# Reading a nanobody's interface with ribosomal protein bS6

The binder covers a surface of β-strands and adjoining loops on small ribosomal subunit protein bS6 from a Clostridiales bacterium. Hydrophobic and aromatic side chains lie there among charged ones.

Target: MRKYEGIVLIKPTLEPEKALEVSNKLVKVLEDNGAKVVSQEKLEKTEKIAFEVKGHNAAYWQIFKFESEPTIITEFERICRIDDNVIRYMVVKDEVKRVNKVKENKKAKKETKNVDTQEETKKEEN

Starting nanobody: QVQLQESGGGLVQPGGSLRLSCAASGTVSFSSLMGWYRQAPGKERELVASITTFGAAMYAESVEGRFTISRDNVKNTLYLQMNSLKPEDTAMYYCRDIYKGSWGQGTQVTVSS

This is the structural model for those sequences.
């Protein structure tokens, strides 16, 4: 199993209780697919986001930390994609930075993990 | 009680670089969501960049490609590398633990000839 972080931005127009229901649904999706949810951090209120997403400049930020096989990520992302209350999502893997002599010879890739995750969410998934 | 302390601000010429740092006092750990905000005179405080524990970052359009947010989860230190600075980047910069709602005192960045 590998360690992941699921970042989900939930529509800011929802009442906090409804946003919590969305968050809890997503935890259940993870658990039903065999993930071990280690933590579920949530905001009681919306927070501004750095750029506009689907017409919104704020969101409920929901961050899950979980352990799972990689194969379940596709299903989690599918559920996020079809939920109208989820305006953006990304899953980030915990990458243990090992000293790898081959990778050290290719230093140009040092900051790309954020870009890959942002690029998926910036595909304007509606 | 969490107290955040920024450092690294200063006066720099256009095109220059600065690296801001933010540390938590005492034994308090950062939450999963940290951010840098800024407030220019006469403007509202704005989110410049945010970062999660595993390094997912979001940037305001005005700084993307020039600023890099990072965090050291062992040292509990948040950073903002600011390159290609412009006069419009002049502001008080604040570190925030977004989930805890904690703010630093701010560090002034002034970009001027």
């Amino acid at each position: 199993m590998r360690k992941y972080e699921g970042i989900v931005l939930i529509k800011p127009t929802l009442e906090p209780e409804k946003a919590l229901e969305v968050s809890n649904k997503l935890v259940k999706v993870l658990e039903d697919n065999g993930a071990k949810v280690v933590s579920q951090e949530k905001l009681e209120k919306t927070e501004k986001i750095a750029f506009e997403v689907k017409g919104h400049n704020a969101a409920y930020w929901q961050i899950f930390k979980f352990e799972s096989e990689p194969t379940i990520i596709t299903e989690f992302e599918r559920i996020c994609r079809i939920d109208d209350n989820v305006i953006r999502y990304m899953v980030v893997k915990d990458e243990v930075k090992r000293v790898n002599k081959v990778k050290e010879n290719k230093k140009a890739k040092k900051e790309t993990k954020n870009v890959d995750t942002q690029e998926e969410t910036k595909k304007e998934e509606n | 009680q969490v107290q955040l302390q920024e450092s690294g601000g200063g006066l720099v010429q256009p095109g220059g670089s600065l690296r801001l740092s933010c540390a938590a006092s005492g034994t308090v750990s950062f939450s999963s969501l940290m951010g840098w905000y800024r407030q220019a005179p006469g403007k509202e405080r704005e989110l410049v960049a945010s970062i999660t524990t595993f390094g997912a970052a979001m940037y305001a359009e005005s700084v993307e490609g020039r600023f890099t947010i990072s965090r050291d989860n062992v040292k509990n230190t948040l950073y903002l590398q600011m390159n290609s600075l412009k006069p419009e980047d002049t502001a008080m910069y604040y570190c925030r633990d977004i989930y805890k709602g904690s703010w630093g005192q701010g560090t002034q960045v002034t970009v001027s000839s």

All structures are computed, and every outcome reflects a prediction about the interface rather than a measured affinity. Residues are numbered sequentially along each chain, not by an antibody scheme. Mutations are always in the binder, and each variant is compared with the parent sequence, the best design up to that point.

## Variant 1

Suppose Ser31 to Val, Thr52 to Ile and Thr53 to Val were present. Would the nanobody become a poorer binder?

Prediction: Yes, a much poorer one, with no reliable binding pose. In the parent's CDR2, Thr52 hydrogen-bonds to target Glu5 and Thr53 to target Lys65, while Ser31 in CDR1 has no steady contact. Losing the threonine hydroxyls may be costly, though the mutations are not tested separately here.

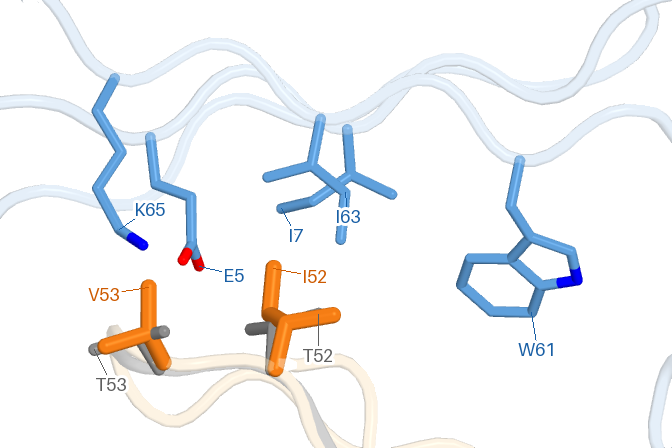
Thr52 to Ile and Thr53 to Val on the parent's pose near Glu5, Ile7 and Lys65, with old side chains gray, new ones orange and target residues blue. The close-ups each come from a single predicted structure, whose polar contacts are dashed; the description keeps to bonds found in a majority of the models.

## Variant 2

How would binding shift if the binder took on Leu33 to Phe, Thr53 to Lys and Ala56 to His?

Prediction: It would likely weaken sharply, and no dependable pose emerges. The parent's Leu33 rests against target Trp61 and Ile63, and Ala56 grazes target Ile7, Met90 and Val92. Larger side chains may crowd these spots, and Lys53 could repel target Lys65.

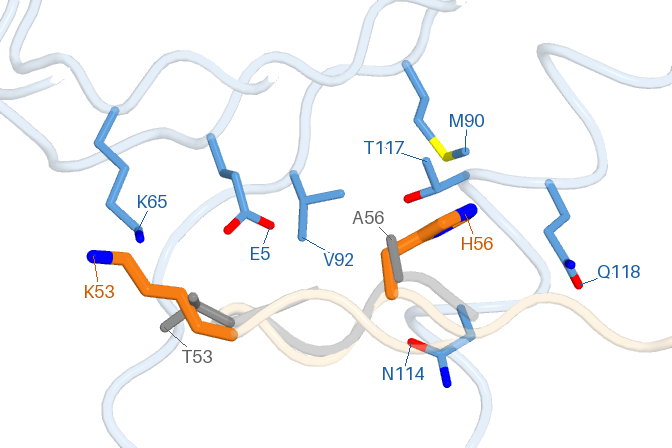
Ala56 to His and Thr53 to Lys on the parent's pose near Glu5, Lys65, Met90 and Val92.

## Variant 3

Is Ser32 to Pro something I'd regret ordering?

Prediction: Probably; modelled binding gets far worse, without a settled pose. Ser32 lies against target Ile63 and hydrogen-bonds to target Lys65. Proline has no hydroxyl and restricts the backbone, so it may both remove that bond and distort CDR1.

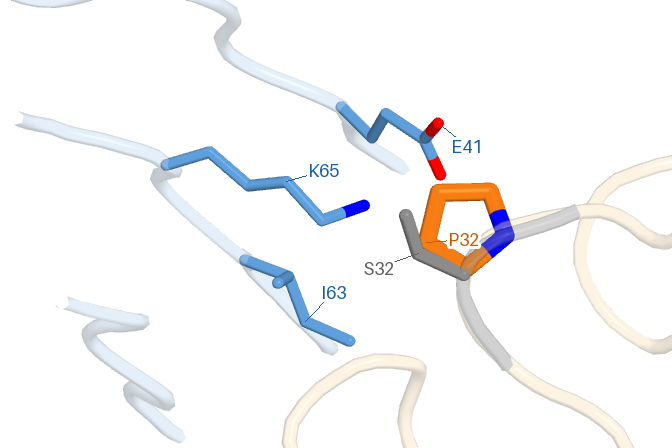
Ser32 to Pro on the parent's pose near Glu41, Ile63 and Lys65.

## Variant 4

True or false: the Gly101 to Lys variant would outperform the parent sequence.

Prediction: False, the two would roughly tie. Gly101 in CDR3 has no stable contact. The lysine comes near the like charge of target Lys45, apparently at little cost, perhaps because it can flex away.

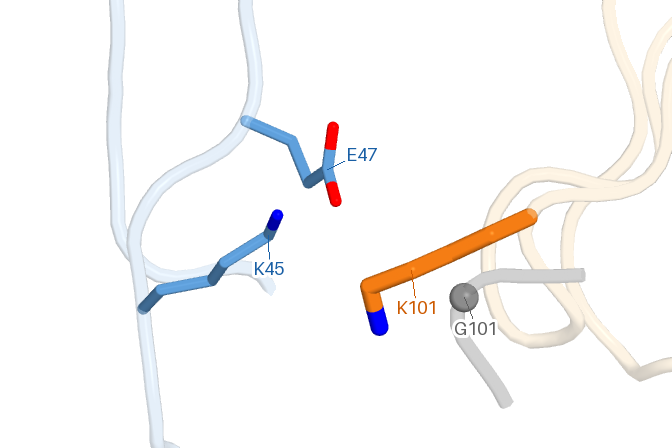
Gly101 to Lys near Lys45 and Glu47.

## Variant 5

In deciding which designs to keep, should we expect Ser31 to Val, Ile98 to Arg and Tyr99 to Phe to bind worse than the parent?

Prediction: Yes, far worse, and the binder cannot be placed with confidence. In the parent's CDR3, Ile98 leans on target Glu47, while Tyr99 meets target Glu41 and Ile63 and hydrogen-bonds to the backbone of target Trp61. Phenylalanine lacks the hydroxyl and arginine adds charge, but this variant does not show which mutation matters.

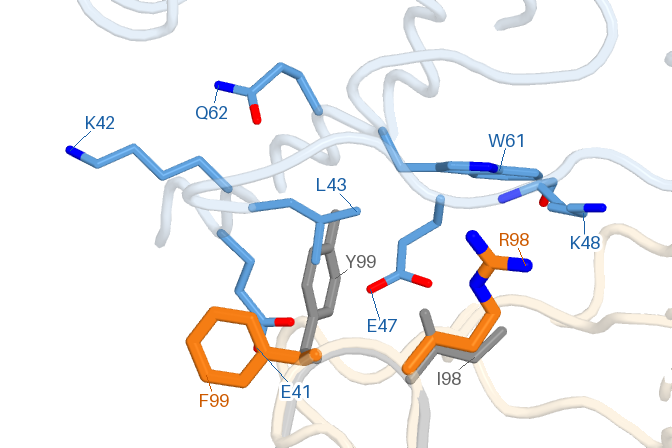
Tyr99 to Phe and Ile98 to Arg on the parent's pose near Glu41, Glu47 and Trp61.

## Variant 6

Suppose Tyr59 to Val, Tyr99 to Ile and Gly101 to Lys were present. Would the nanobody become a poorer binder?

Prediction: No, a better one, and it becomes the parent sequence. Ile99 keeps the contact with target Glu41 but gives up target Ile63 and the hydrogen bond to Trp61, so that bond appears dispensable. Val59 in CDR2 only brushes target Ala50 and Phe51, as the tyrosine did, and Lys101 skims target Lys45 and Glu47. Binder Thr52 also loses touch with Ile63.

These contacts do not explain the gain. Lys101 alone makes little difference in variant 4, which points to the other mutations or to the combination.

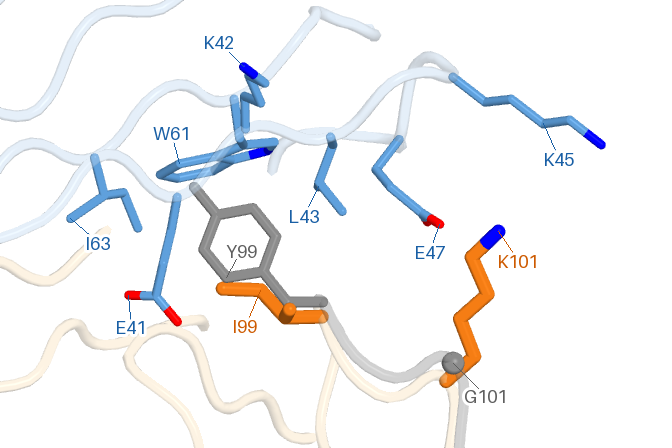
Tyr99 to Ile and Gly101 to Lys near Glu41, Lys45, Glu47 and Trp61.

## Variant 7

How would binding shift with Leu33 to Val, Ser50 to Lys and Val59 to Ala?

Prediction: It would likely weaken greatly, leaving no credible pose. In the parent, Leu33 presses on target Trp61 and Ser50 in CDR2 just reaches it. Shortening one and making the other long and charged may spoil the fit around this ring. Val59 has only marginal contacts to lose.

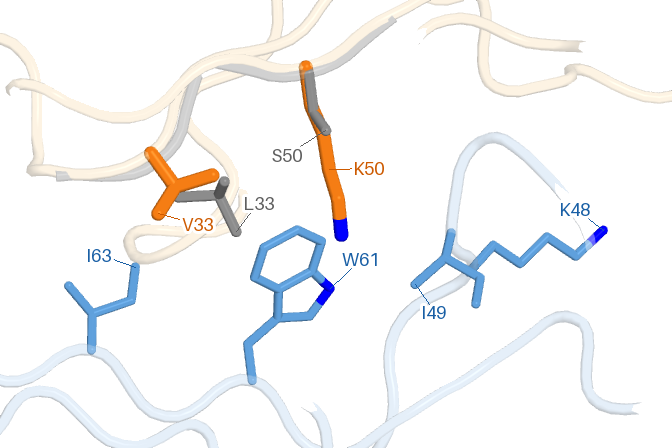
Leu33 to Val and Ser50 to Lys on the parent's pose near Ile49, Trp61 and Ile63.

## Variant 8

Would I regret ordering Leu33 to Val alone?

Prediction: Probably; computed binding gets worse. Val33 still touches target Trp61 and adds Ile63, and binder Ala56 gains target Ile7 and Met90. However, binder Met58 loses Trp61 and binder Ile99 loses Glu41. The shorter, β-branched side chain seems to change how the loops sit.

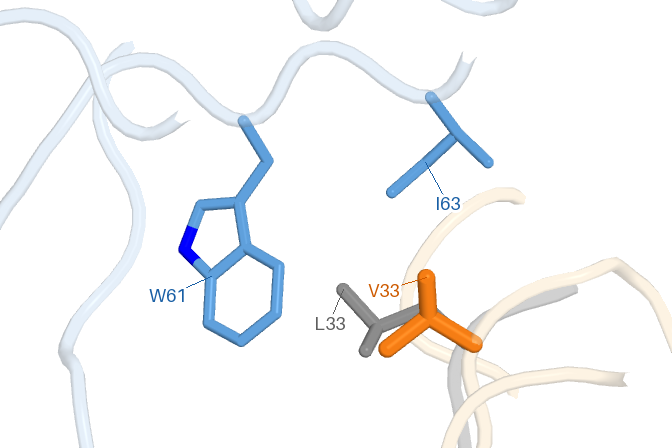
Leu33 to Val near Trp61 and Ile63.

## Variant 9

True or false: a variant with Phe54 to Trp, Arg96 to Gly and Ile99 to Tyr would outperform the parent.

Prediction: False, it would underperform badly, with an uncertain pose. The parent's Phe54 in CDR2 nestles among target Tyr4, Glu5, Val92 and Asp94, where tryptophan may be too bulky. Gly96 in CDR3 cannot keep the arginine's salt bridge with target Glu47. Tyr99 restores the starting residue near target Glu41. The blame cannot be divided among them.

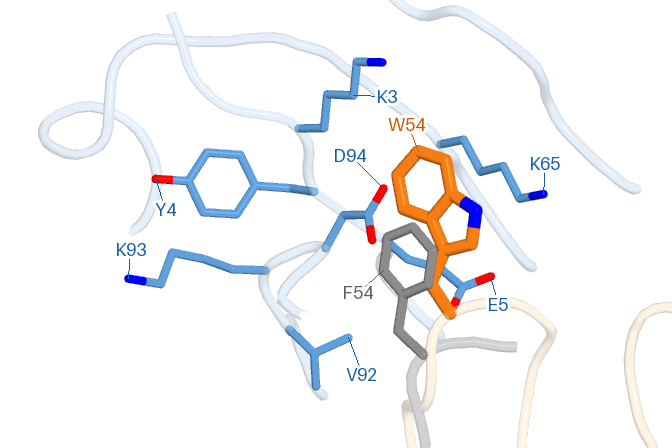
Phe54 to Trp near Tyr4, Glu5, Val92 and Asp94.

## Variant 10

Should we expect the Ile98 to Arg variant to bind worse than the parent?

Prediction: Yes, much worse. Where isoleucine simply rests on target Glu47, arginine forms a salt bridge with it and a hydrogen bond to the backbone of target Lys48. Meanwhile, binder Ser32 loses its bond to target Lys65. The new contacts look favorable and do not explain the drop, though Glu47 already has binder Arg96 as a partner in the parent and may gain little from another.

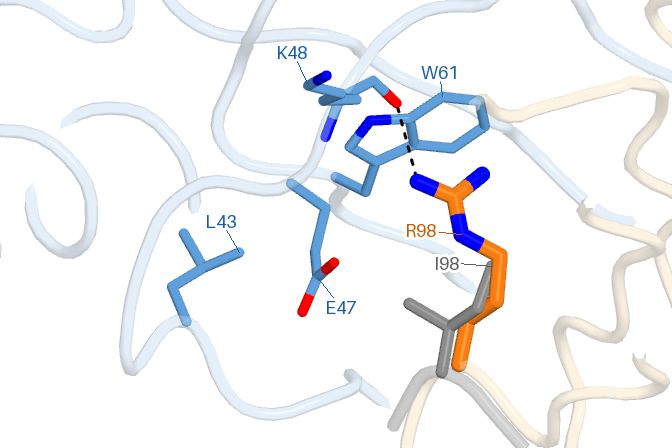
Ile98 to Arg near Glu47, Lys48 and Trp61.

## Variant 11

Suppose Thr52 to Ile were the only mutation. Would the nanobody become a poorer binder?

Prediction: Yes, a poorer one. Ile52 touches target Glu5 and Ile7 but cannot make threonine's hydrogen bond to Glu5. Binder Ala56 gains target Met90, while binder Ser32, Met58 and Ile98 lose contact with target Ile63, Trp61 and Glu47, respectively. The hydroxyl probably helps hold the binder in position.

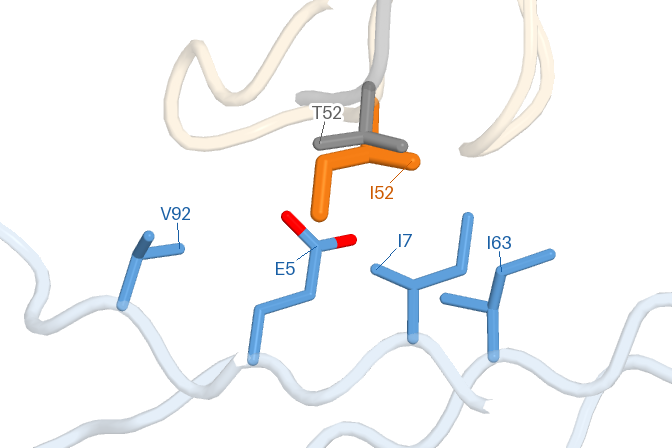
Thr52 to Ile near Glu5, Ile7 and Ile63.

## Variant 12

How would binding shift with Thr52 to His, Phe54 to Lys and Lys101 to His?

Prediction: It would likely weaken severely, and no convincing pose is found. Histidine may be too large for threonine's place beside target Glu5 and Ile7, and lysine lacks the flat ring that Phe54 lays against target Tyr4 and Val92. Lys101 contributes only a glancing contact in the parent. No single cause is isolated.

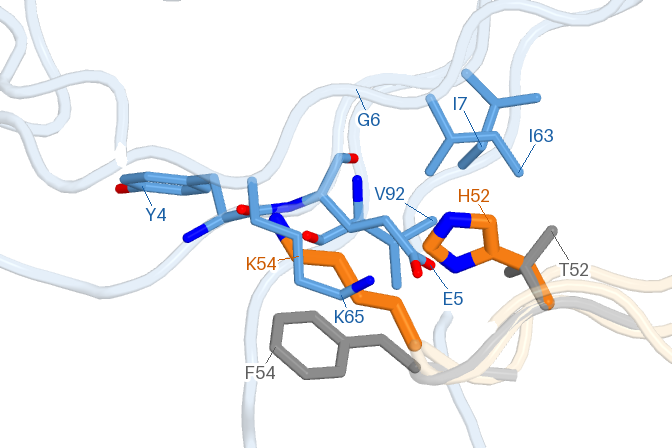
Phe54 to Lys and Thr52 to His on the parent's pose near Tyr4, Glu5, Ile7 and Val92.

## Variant 13

Would I regret ordering Leu33 to Ser, Phe54 to Leu and Ile99 to Arg?

Prediction: Probably; modelled binding gets far worse, and the pose is unresolved. The mutations remove hydrophobic bulk beside target Trp61, take away the ring beside target Val92, and put a charge near target Glu41. Lost nonpolar packing is a plausible shared cause.

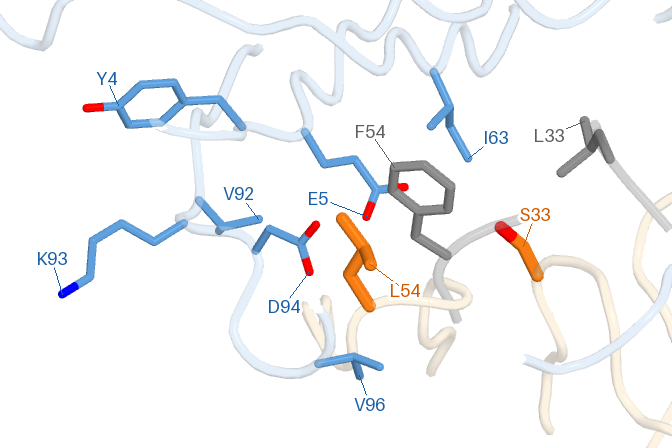
Phe54 to Leu and Leu33 to Ser near Tyr4, Glu5, Ile63 and Val92.

## Variant 14

True or false: the Thr52 to Lys variant would outperform the parent.

Prediction: False, it would fall far behind, with no trustworthy pose. Lysine might seem a natural partner for target Glu5, but Thr52 also sits against hydrophobic target Ile7. Together with variant 11, this suggests that the site needs a compact hydrogen-bonding side chain.

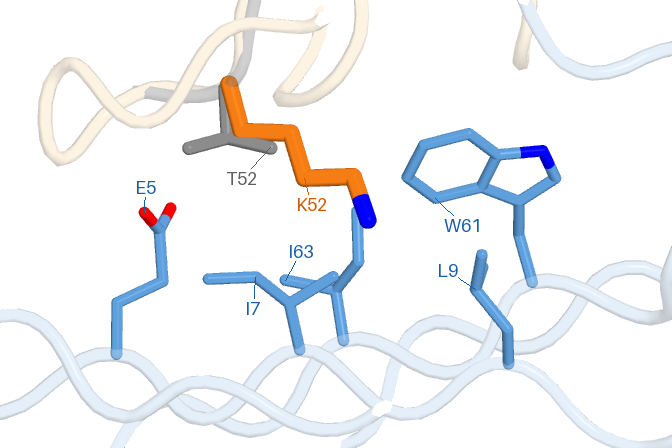
Thr52 to Lys on the parent's pose near Glu5, Ile7 and Trp61.

## Variant 15

Should we expect the Phe30 to Leu variant to bind worse than the parent?

Prediction: No, it should bind better, and it becomes the parent sequence. Neither side chain makes a lasting contact with the target, so contacts do not account for the gain. An indirect effect on the shape of CDR1 is possible.

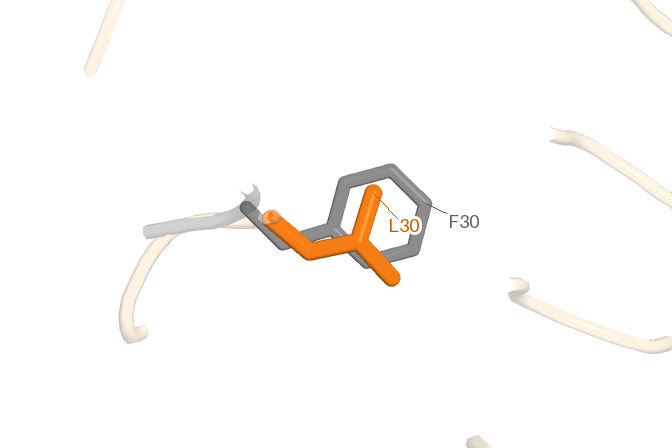
Phe30 to Leu, with the old binder laid onto the new pose and no target residue close enough to draw.

## Variant 16

Suppose Leu33 to Val were present alongside Leu30. Would the nanobody become a poorer binder?

Prediction: Yes, a far poorer one. Val33 again keeps target Trp61 and adds Ile63, but binder Ser32 loses Ile63 and binder Met58 loses target Ile49 and Trp61. Met58 also parts from Trp61 in variant 8, suggesting that leucine supports the packing around it.

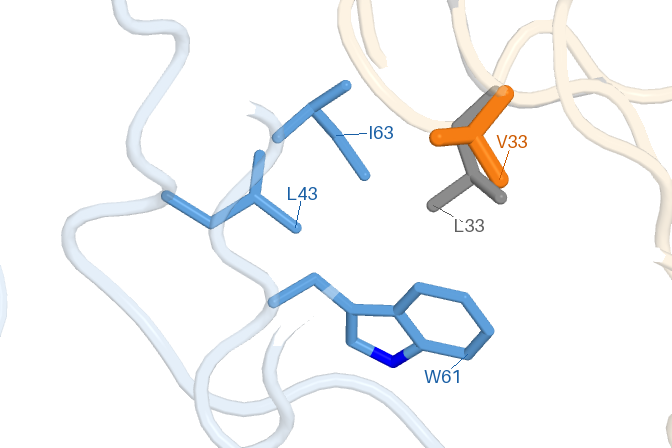
Leu33 to Val near Leu43, Trp61 and Ile63.

## Variant 17

How would binding shift with Ser32 to Gln, Ser50 to Ile and Ala56 to Tyr?

Prediction: It would likely weaken. Gln32 touches target Glu41, Ile63 and Lys65 but lacks serine's hydrogen bond to Lys65. Ile50 firms up a faint contact with target Trp61. Tyr56 reaches well beyond alanine, lying against target Ile7, Trp61 and Met90 and hydrogen-bonding to target Arg88.

Other binder residues gain packing too, but Thr52 leaves Ile7 and Thr53 loses hydrogen bonds to target Glu5 and Lys65. The added bulk, taken together, seems to displace polar contacts that are worth more.

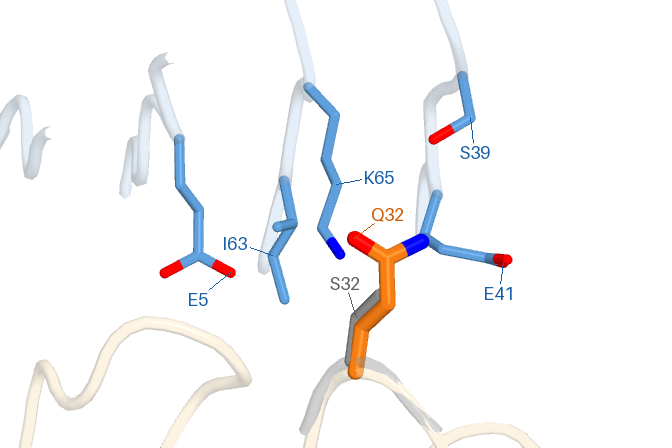
Ser32 to Gln near Glu41, Ile63 and Lys65.

## What this target wants

Variant 15 is the best design overall. It carries Phe30 to Leu, Tyr59 to Val, Tyr99 to Ile and Gly101 to Lys, and is predicted to bind far better than the start, with a confidently modelled interface.

Final nanobody: QVQLQESGGGLVQPGGSLRLSCAASGTVSLSSLMGWYRQAPGKERELVASITTFGAAMVAESVEGRFTISRDNVKNTLYLQMNSLKPEDTAMYYCRDIIKKSWGQGTQVTVSS

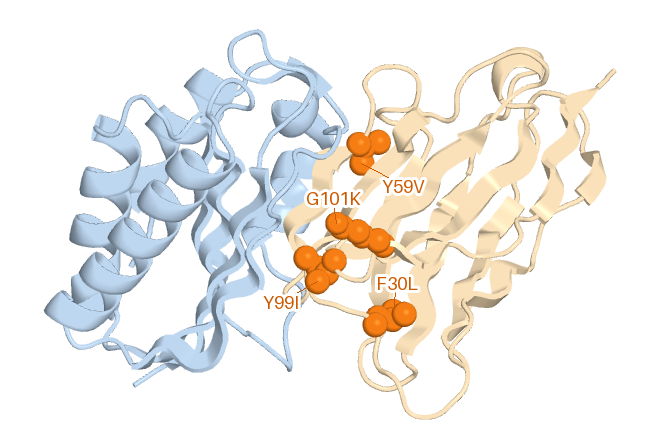
The final complex, with the target pale blue, the binder pale orange and side chains that differ from the start as orange spheres.

The predictions favor small hydroxyl-bearing side chains facing target Glu5 and Lys65, supplied by binder Ser32, Thr52 and Thr53. Beside them, binder Phe54 lies against target residues 3 to 5 and 92 to 94. Its ring appears worth keeping, although it is only ever replaced alongside other mutations.

The hydrophobic patch suits nonpolar partners: binder Leu33 on target Trp61, framework Leu47 on target Ile49 and Ala50, and binder Met58 on target Leu9, Ile49, Phe51 and Trp61. In CDR3, Arg96 pairs with target Glu47, Ile98 rests against the same residue, and Ile99 now meets target Leu43.

The predictions argue against proline at binder position 32, valine at 33, isoleucine or lysine at 52, and arginine at 98. They also discourage added bulk that costs the hydrogen bonds to Glu5 and Lys65. The predicted gains come from leaving that core intact and changing residues at its margins or outside the interface.